# Engineering a nanobody against a RiboL-PSP-HEPN domain

The target is a RiboL-PSP-HEPN domain-containing protein from Pseudomonadota.

Target sequence: MTNCFVATDEFLSSLDTIETVAQSLSSPAALKPSQLASTNAISCSIIVLLSGYFESYLKNIIKEHIESINDLNKPLTIIPLNMQLKHYSGGADALVSASKKDKKLKSTSISQDLTRRLGSLDQSKYYLAWESFANTKSNPGAETISMLFSGLEIEKGWNLINDLNKSHGRLDMFLTSFIEMRNVCAHTGRHQTPPSGADLLDYIDKFRTLGGCIDMAIGVRLAEFSQP

Starting nanobody, numbered sequentially along the chain: QVQLVESGGGLVQAGGSLRLSCAASGRTSSLFVMGWFRQAPGKEREFVAAIWLNGGITYYADSVKGRFTISRDNAKNTVYLQMNSLKPEDTAVYYCAAAKRGKYVYFPKYYDYWGQGTQVTVSS

Predicted complex (target, then binder):
Amino acid sequence: MTNCFVATDEFLSSLDTIETVAQSLSSPAALKPSQLASTNAISCSIIVLLSGYFESYLKNIIKEHIESINDLNKPLTIIPLNMQLKHYSGGADALVSASKKDKKLKSTSISQDLTRRLGSLDQSKYYLAWESFANTKSNPGAETISMLFSGLEIEKGWNLINDLNKSHGRLDMFLTSFIEMRNVCAHTGRHQTPPSGADLLDYIDKFRTLGGCIDMAIGVRLAEFSQP
Amino acid sequence: QVQLVESGGGLVQAGGSLRLSCAASGRTSSLFVMGWFRQAPGKEREFVAAIWLNGGITYYADSVKGRFTISRDNAKNTVYLQMNSLKPEDTAVYYCAAAKRGKYVYFPKYYDYWGQGTQVTVSS
Repeated sequence: MTNCFVATDEFLSSLDTIETVAQSLSSPAALKPSQLASTNAISCSIIVLLSGYFESYLKNIIKEHIESINDLNKPLTIIPLNMQLKHYSGGADALVSASKKDKKLKSTSISQDLTRRLGSLDQSKYYLAWESFANTKSNPGAETISMLFSGLEIEKGWNLINDLNKSHGRLDMFLTSFIEMRNVCAHTGRHQTPPSGADLLDYIDKFRTLGGCIDMAIGVRLAEFSQP
Repeated sequence: QVQLVESGGGLVQAGGSLRLSCAASGRTSSLFVMGWFRQAPGKEREFVAAIWLNGGITYYADSVKGRFTISRDNAKNTVYLQMNSLKPEDTAVYYCAAAKRGKYVYFPKYYDYWGQGTQVTVSS
């Protein structure tokens, strides 16, 4: 099944790959006492990997969305001031970060990237730097999604996601709980109460739903920008 | 890989109604959006309406909003355009179109598949 954005199809495909492994963790062989340490380690690894896939997805769908807006060839007046300022703010942060690493710009590619990231929006056509809208802060949790949506001028993003979600309970509560578990798994390599294979399959299904809702919410916003 | 067949065009008096149908066949599971465009003689193809096949979100051109309704029957892979309060300015060849992505619903160049067109003529 295709979605509004290629990034969403790729994310869902990544989940299909993990699902096969999660299914094997429910087998009688995986539940034997002699296998519990391995099964629990694999569960923790899947949690970390799911979080990584989801964070990459958030960046990729925002990249695709911003690049799609740039390709519209419309006057700068369609870009809300908040988004224009976010473009420049992100470029300024990139400049400060680059100068701190080496105190000097030593690479032509770094200088060329900063020219793009700080590029003027005062022309008859614009180029927004997608990186300025896609800062997940290495934490793809519910508050991060709210922040990312607000940067795209999608207010009350979780209300919209909950309205689109027909299959599950509060996805923001799921994601908050999931990220807390990911943090334990990532720091210790284990969890005192690791998720079962069935729990992992439930998480994968919830991520599929969340991905679809994010796809539709951002897609509606893109349609608004593209309106003649 | 996907074929689109329009039906339901014809001649109608101003103020009348028509219902257009577009049946999709082939690899229809790859489709995200179906829509309608129209082209009057000497004019460029213009957007009329579109529907996302997942979620049912609809889009309309301002010139037809309130008069036209797009709908779908996913079991039949068919999209309908109910056209009410027709005006002579609605006279055009109406084309069904479909796309794998829904991010550019208003622009004909982003639709992957096109029907043959059906003539709608509104007499005054």

All structures and effects on binding described here are computed, and none has been checked by experiment.

## CDR3 and the target's helices

The first variant, K103Y, ranks better than the starting nanobody. In the binder's CDR3 loop, Lys103 lies against target Phe5 and Leu222, forms a salt bridge with Glu64 and hydrogen-bonds to Ser68. Tyr103 gives up the salt bridge and the bond to Ser68, but keeps the hydrophobic contacts, adds Cys4 and hydrogen-bonds to Glu64. Elsewhere, binder Asn54 gains contact with target Met1. An aromatic ring tipped with a hydroxyl plausibly suits this partly nonpolar, partly acidic site, and the variant becomes the working design.

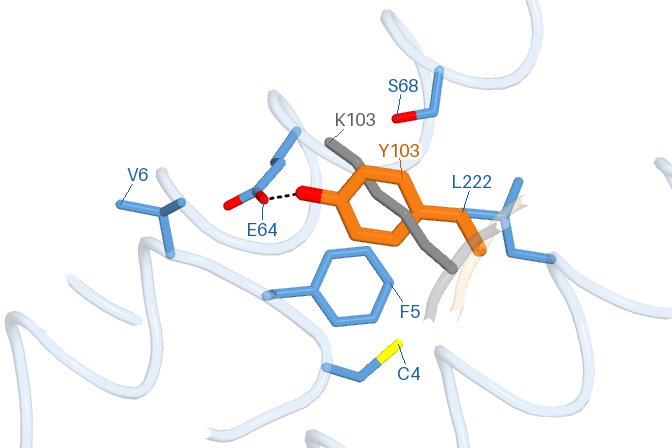
K103Y near target Cys4, Phe5, Glu64, Ser68 and Leu222, with the old side chain in gray, the new one in orange and target residues in blue. Here and below, any dashes link polar atoms that lie close in one sampled model; the text counts only contacts that most of the models share.

The change Y106L is predicted to be very harmful. Binder Tyr106 rests on target Ser226, Gln227 and Pro228, where the last helix runs into the C-terminal tail. With leucine, the nanobody cannot be placed reliably on the target. A branched aliphatic group may be a poor substitute for a broad, flat ring beside proline, so Tyr106 stays.

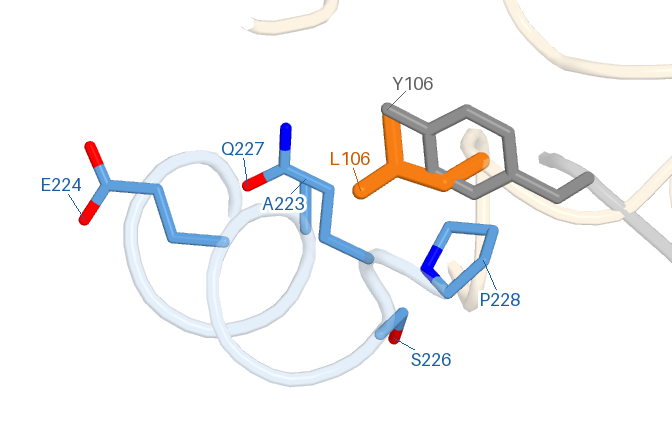
Y106L beside target Ala223, Ser226, Gln227 and Pro228.

## The two ends of the target chain

In CDR1, S30T ranks about the same as the working design. Serine and threonine both make a backbone hydrogen bond to target Thr2, and the added methyl group brings no new contact. Ser30 is retained.

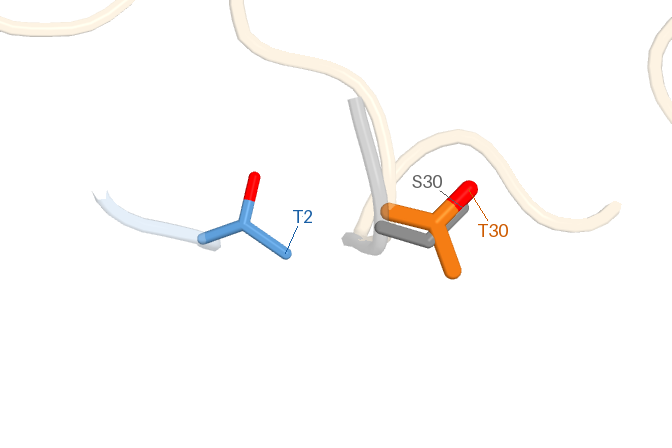
S30T next to target Thr2.

Y106N is computed to be strongly unfavorable. The tyrosine's packing against target Ser226 through Pro228 gives way to an uncertain binding arrangement. Asparagine can form hydrogen bonds but offers much less surface, which suggests that polarity alone serves this site no better than leucine's hydrophobicity. The change is discarded.

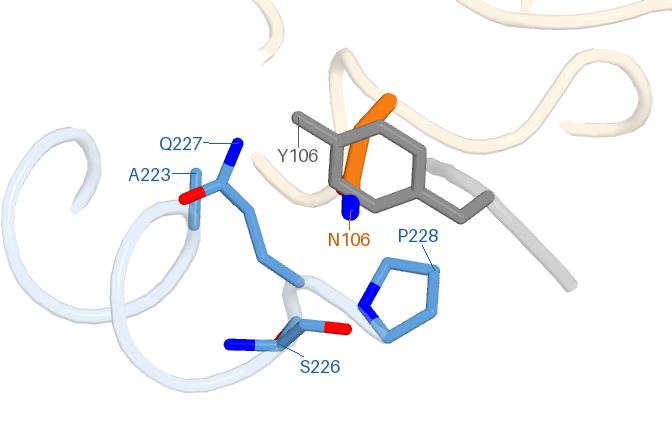
Y106N with target Ala223, Ser226, Gln227 and Pro228.

A variant combining S29F and K100D ranks far worse and is dropped. In the working design, binder Ser29 and Lys100 both make backbone hydrogen bonds with target Thr2, whereas the variant has no well-defined position on the target. Phenylalanine could crowd the target's N-terminus, and aspartate reverses a charge in CDR3, but the effects cannot be separated.

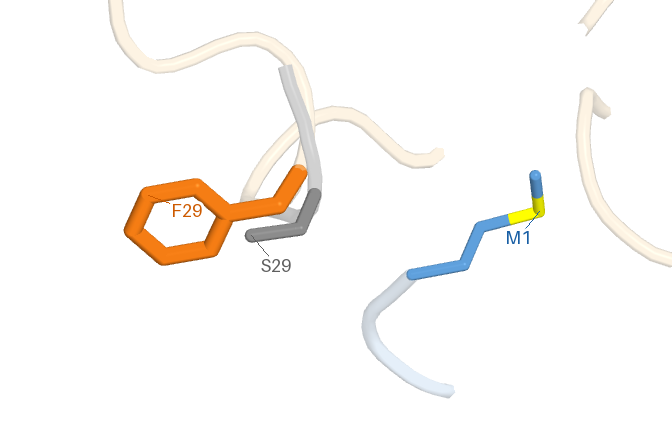
S29F near target Met1.

## CDR2, CDR3 and the C-terminal helix

I57L is predicted to be harmless but no improvement, and Ile57 remains. This CDR2 isoleucine packs against target Met216, while leucine only grazes Met216 and Val220. Binder Tyr103 also trades packing on target Cys4 for packing on Glu64. The exact branching of the side chain at position 57 seems to matter little.

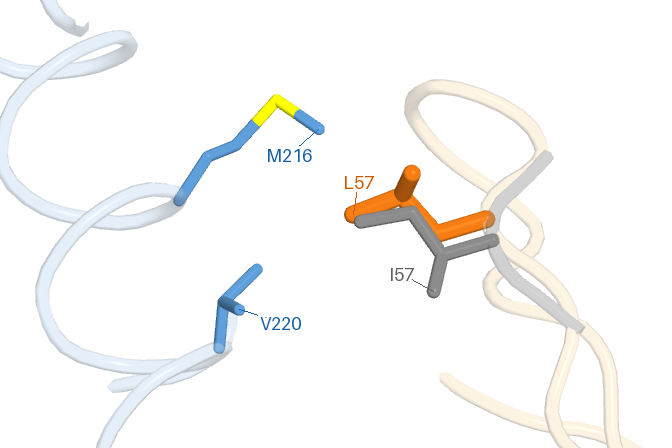
I57L facing target Met216 and Val220.

The Y103E variant ranks far worse. Binder Tyr103 contacts target Cys4, Phe5 and Leu222 and hydrogen-bonds to Glu64, but glutamate yields no dependable model of the complex. A likely reason is that it removes the ring while bringing a negative charge close to the acidic Glu64. Tyrosine is kept.

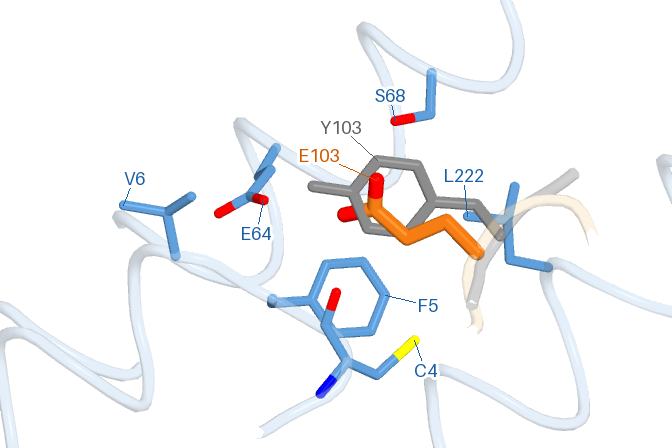
Y103E among target Cys4, Phe5, Glu64 and Leu222.

Together, W52F and K100R are computed to be favorable, and both enter the working design. Binder Trp52 spans target Cys4, Met216, Gly219 and Val220, whereas the smaller Phe52 keeps only Met216. Binder Arg100 loses the backbone hydrogen bond that lysine makes to target Thr2 and merely brushes Thr2 and Asn3. Meanwhile, binder Tyr103 shifts its packing from target Cys4 to Glu64. These sparser contacts do not explain the gain, and neither change can be credited alone.

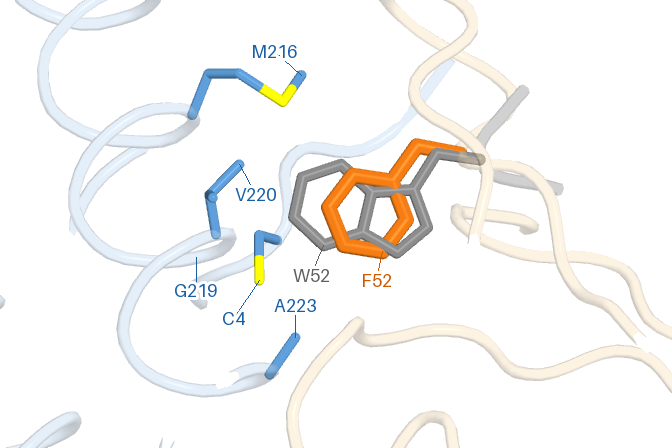
W52F against target Cys4, Met216, Gly219 and Val220.

## The aromatic residues of CDR3

The pair S29L and F107S is predicted to be highly harmful and is not adopted. Binder Ser29 shares a main-chain hydrogen bond with target Thr2, and binder Phe107 leans on target Ser226. After the changes, the nanobody's placement is uncertain. Either the lost ring at 107 or the added bulk at 29 could be responsible.

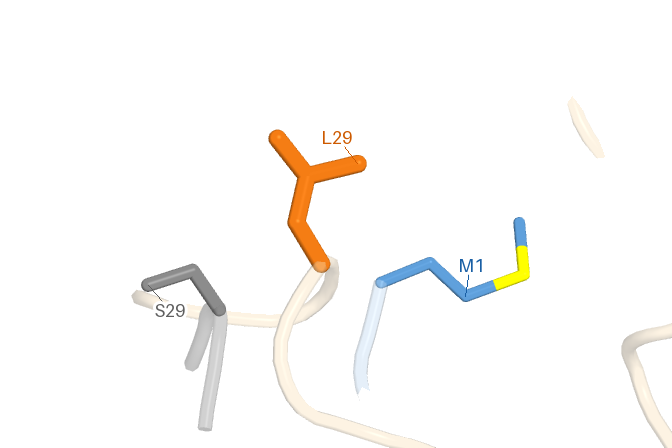
S29L beside target Met1.

Y104K ranks far worse, leaving the working design unchanged. Binder Tyr104 lies against target Ser68 and Leu72 and hydrogen-bonds to the backbone of Ser68. No trustworthy complex emerges with lysine. Although lysine can donate a hydrogen bond, its flexible, charged side chain probably cannot reproduce the fit of a rigid ring next to Leu72.

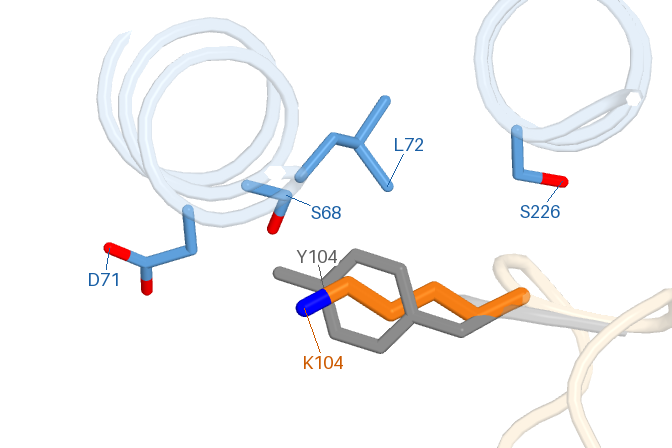
Y104K near target Ser68, Asp71, Leu72 and Ser226.

Y106H is computed to be very unfavorable and is set aside. Histidine preserves an aromatic ring where binder Tyr106 meets the target's C-terminal tail, yet the binding geometry is again unresolved. Taken with leucine and asparagine, this suggests that the site depends on tyrosine's larger ring, its hydroxyl or both.

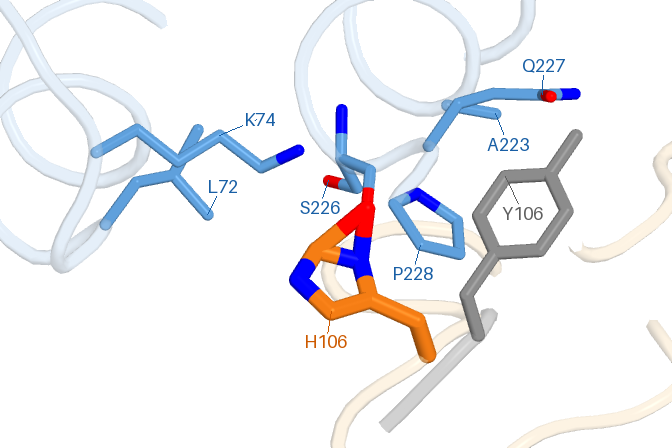
Y106H with target Leu72, Ser226, Gln227 and Pro228.

With Y103D, the design ranks far worse, so Tyr103 stays. The tyrosine packs against target Phe5, Glu64 and Leu222 and hydrogen-bonds to Glu64, while the aspartate variant cannot be positioned with confidence. Both acidic replacements fare alike, consistent with lost packing and repulsion from Glu64.

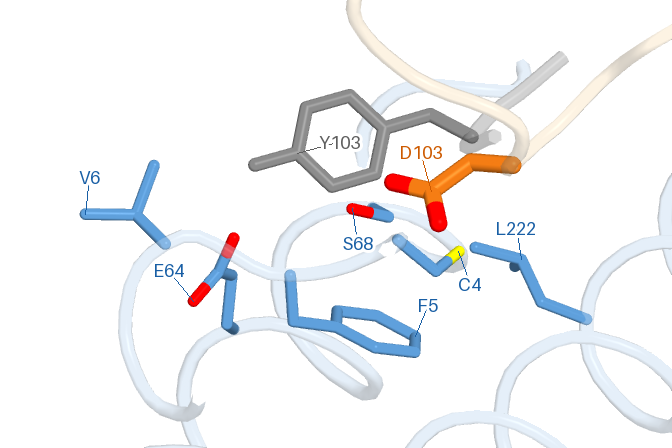
Y103D laid onto the earlier design's pose, near target Phe5, Glu64 and Leu222.

Y104H is predicted to be very helpful and is carried into the working design. Binder His104 preserves the hydrogen bond to the target's Ser68 backbone and the packing on Ser68 and Leu72, and it also reaches Leu222 and Ser226. Other contacts form as well: binder Gly102 makes a main-chain hydrogen bond with target Cys4, binder Phe107 meets target Leu72, and binder Tyr110 hydrogen-bonds to target Asp71.

One interpretation is that a smaller ring, still able to donate a hydrogen bond, lets CDR3 settle more closely against the target. Lysine offers the donor without the ring. The same replacement of tyrosine by histidine thus has opposite predicted effects at positions 104 and 106, showing how much a change depends on its surroundings.

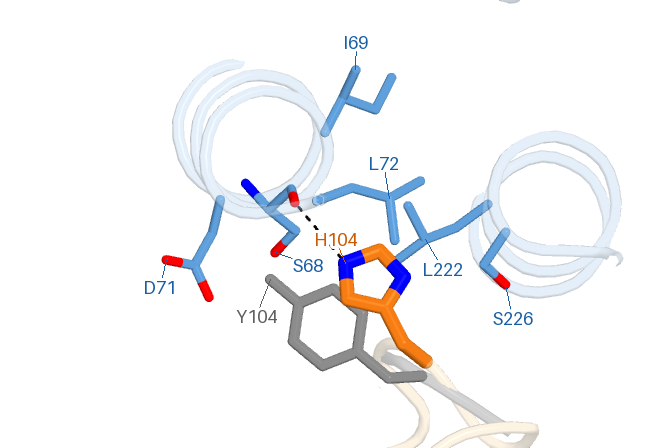
Y104H among target Ser68, Asp71, Leu72, Leu222 and Ser226.

## The N-terminal segment and the Met216 patch

R101I is computed to be strongly unfavorable and is rejected. Binder Arg101 hydrogen-bonds to the backbone of target Asn3 and Phe5, runs along Cys4, Phe5 and Val6, and forms a salt bridge with Asp9. Isoleucine leaves the complex poorly defined. Its short, nonpolar side chain can supply neither hydrogen bonds nor charge, which probably accounts for the result.

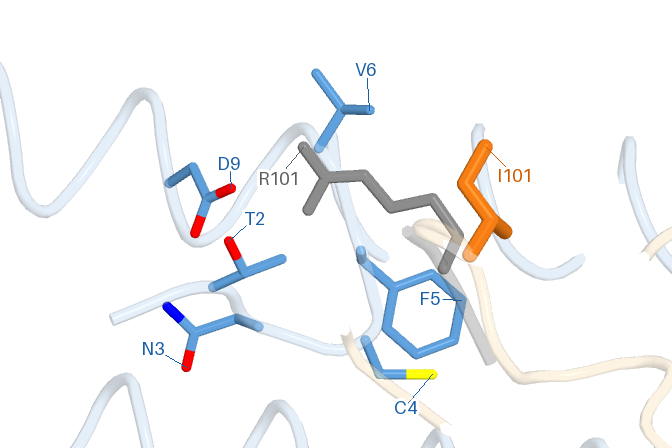
R101I laid onto the earlier design's pose, beside target Asn3, Cys4, Phe5, Val6 and Asp9.

The reversion F52W ranks about level with the working design, which keeps Phe52. Tryptophan adds target Gly219 and Val220 to the contact with Met216, without a computed benefit. Either ring therefore appears adequate. This hints that K100R mattered in the earlier paired change, but it is never tested alone, and position 104 has changed in the meantime.

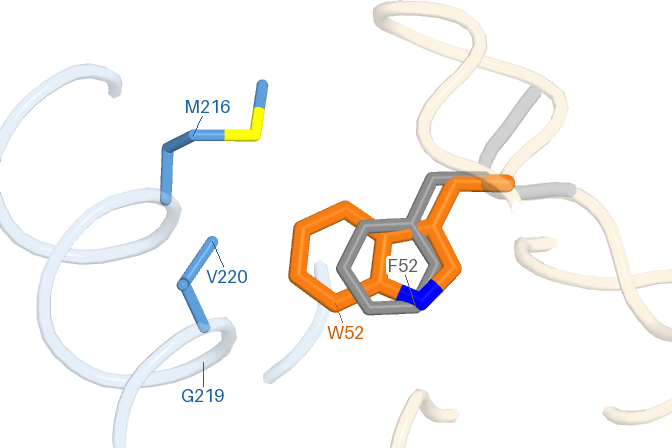
F52W facing target Met216, Gly219 and Val220.

## CDR1 and target Thr2

S30H is predicted to be harmless, though it offers no advantage and is not kept. The backbone hydrogen bond between binder Ser30 and target Thr2 gives way to a glancing contact from histidine. That bond apparently contributes little to predicted binding.

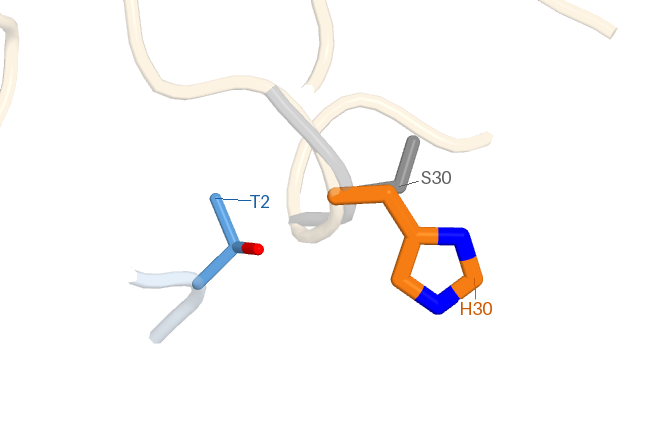
S30H next to target Thr2.

The combination of S30Q and L31F is computed to be roughly neutral, and the working design stands. Binder Gln30 loses the hydrogen bond to target Thr2 and only skims that residue, as both leucine and phenylalanine do at position 31. Binder Asn54 gains contact with target Met216. These CDR1 positions seem to accept larger side chains without making use of them.

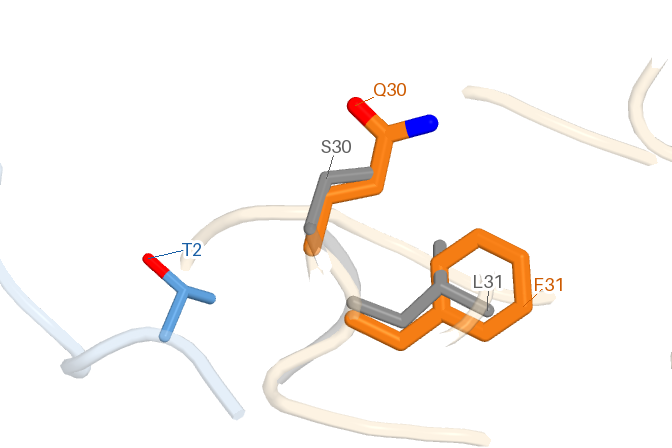
S30Q and L31F near target Thr2.

## The interface as a whole

The best design overall is the variant produced by Y104H, which also carries W52F, K100R and K103Y. It ranks far better than the starting nanobody, and its interface is predicted with confidence.

Final sequence: QVQLVESGGGLVQAGGSLRLSCAASGRTSSLFVMGWFRQAPGKEREFVAAIFLNGGITYYADSVKGRFTISRDNAKNTVYLQMNSLKPEDTAVYYCAAARRGYHVYFPKYYDYWGQGTQVTVSS

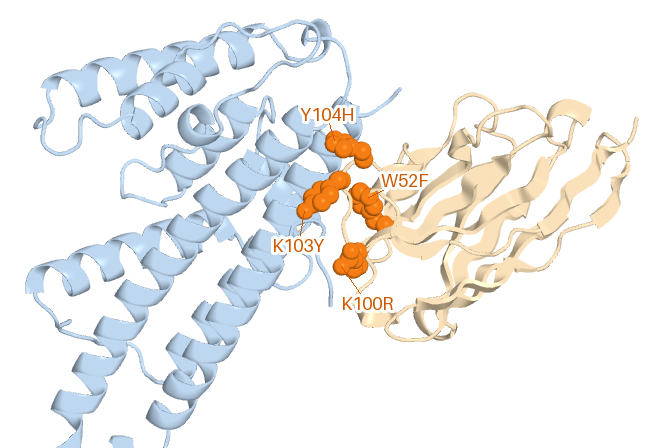
The final complex, with the target in pale blue, the binder in pale orange and side chains that differ from the start as orange spheres.

The predictions favor a binder whose CDR3 carries the interface. They favor arginine at 101 to engage the target's N-terminal backbone and Asp9, and tyrosine at 103 to cover Phe5 and Leu222 while bonding to Glu64. At 104 they prefer histidine, a compact ring that bonds to the target's Ser68 backbone, and at 106 a tyrosine against the C-terminal tail. Around this core the requirements look looser: target Met216 accepts either phenylalanine or tryptophan at binder position 52 and either isoleucine or leucine at 57, while position 30 tolerates several polar residues.

The predictions disfavor acidic residues at 103, lysine at 104, isoleucine at 101, and leucine, asparagine or histidine at 106. Bulky residues at 29, aspartate at 100 and serine at 107 also call for caution, although the evidence against them comes only from paired changes.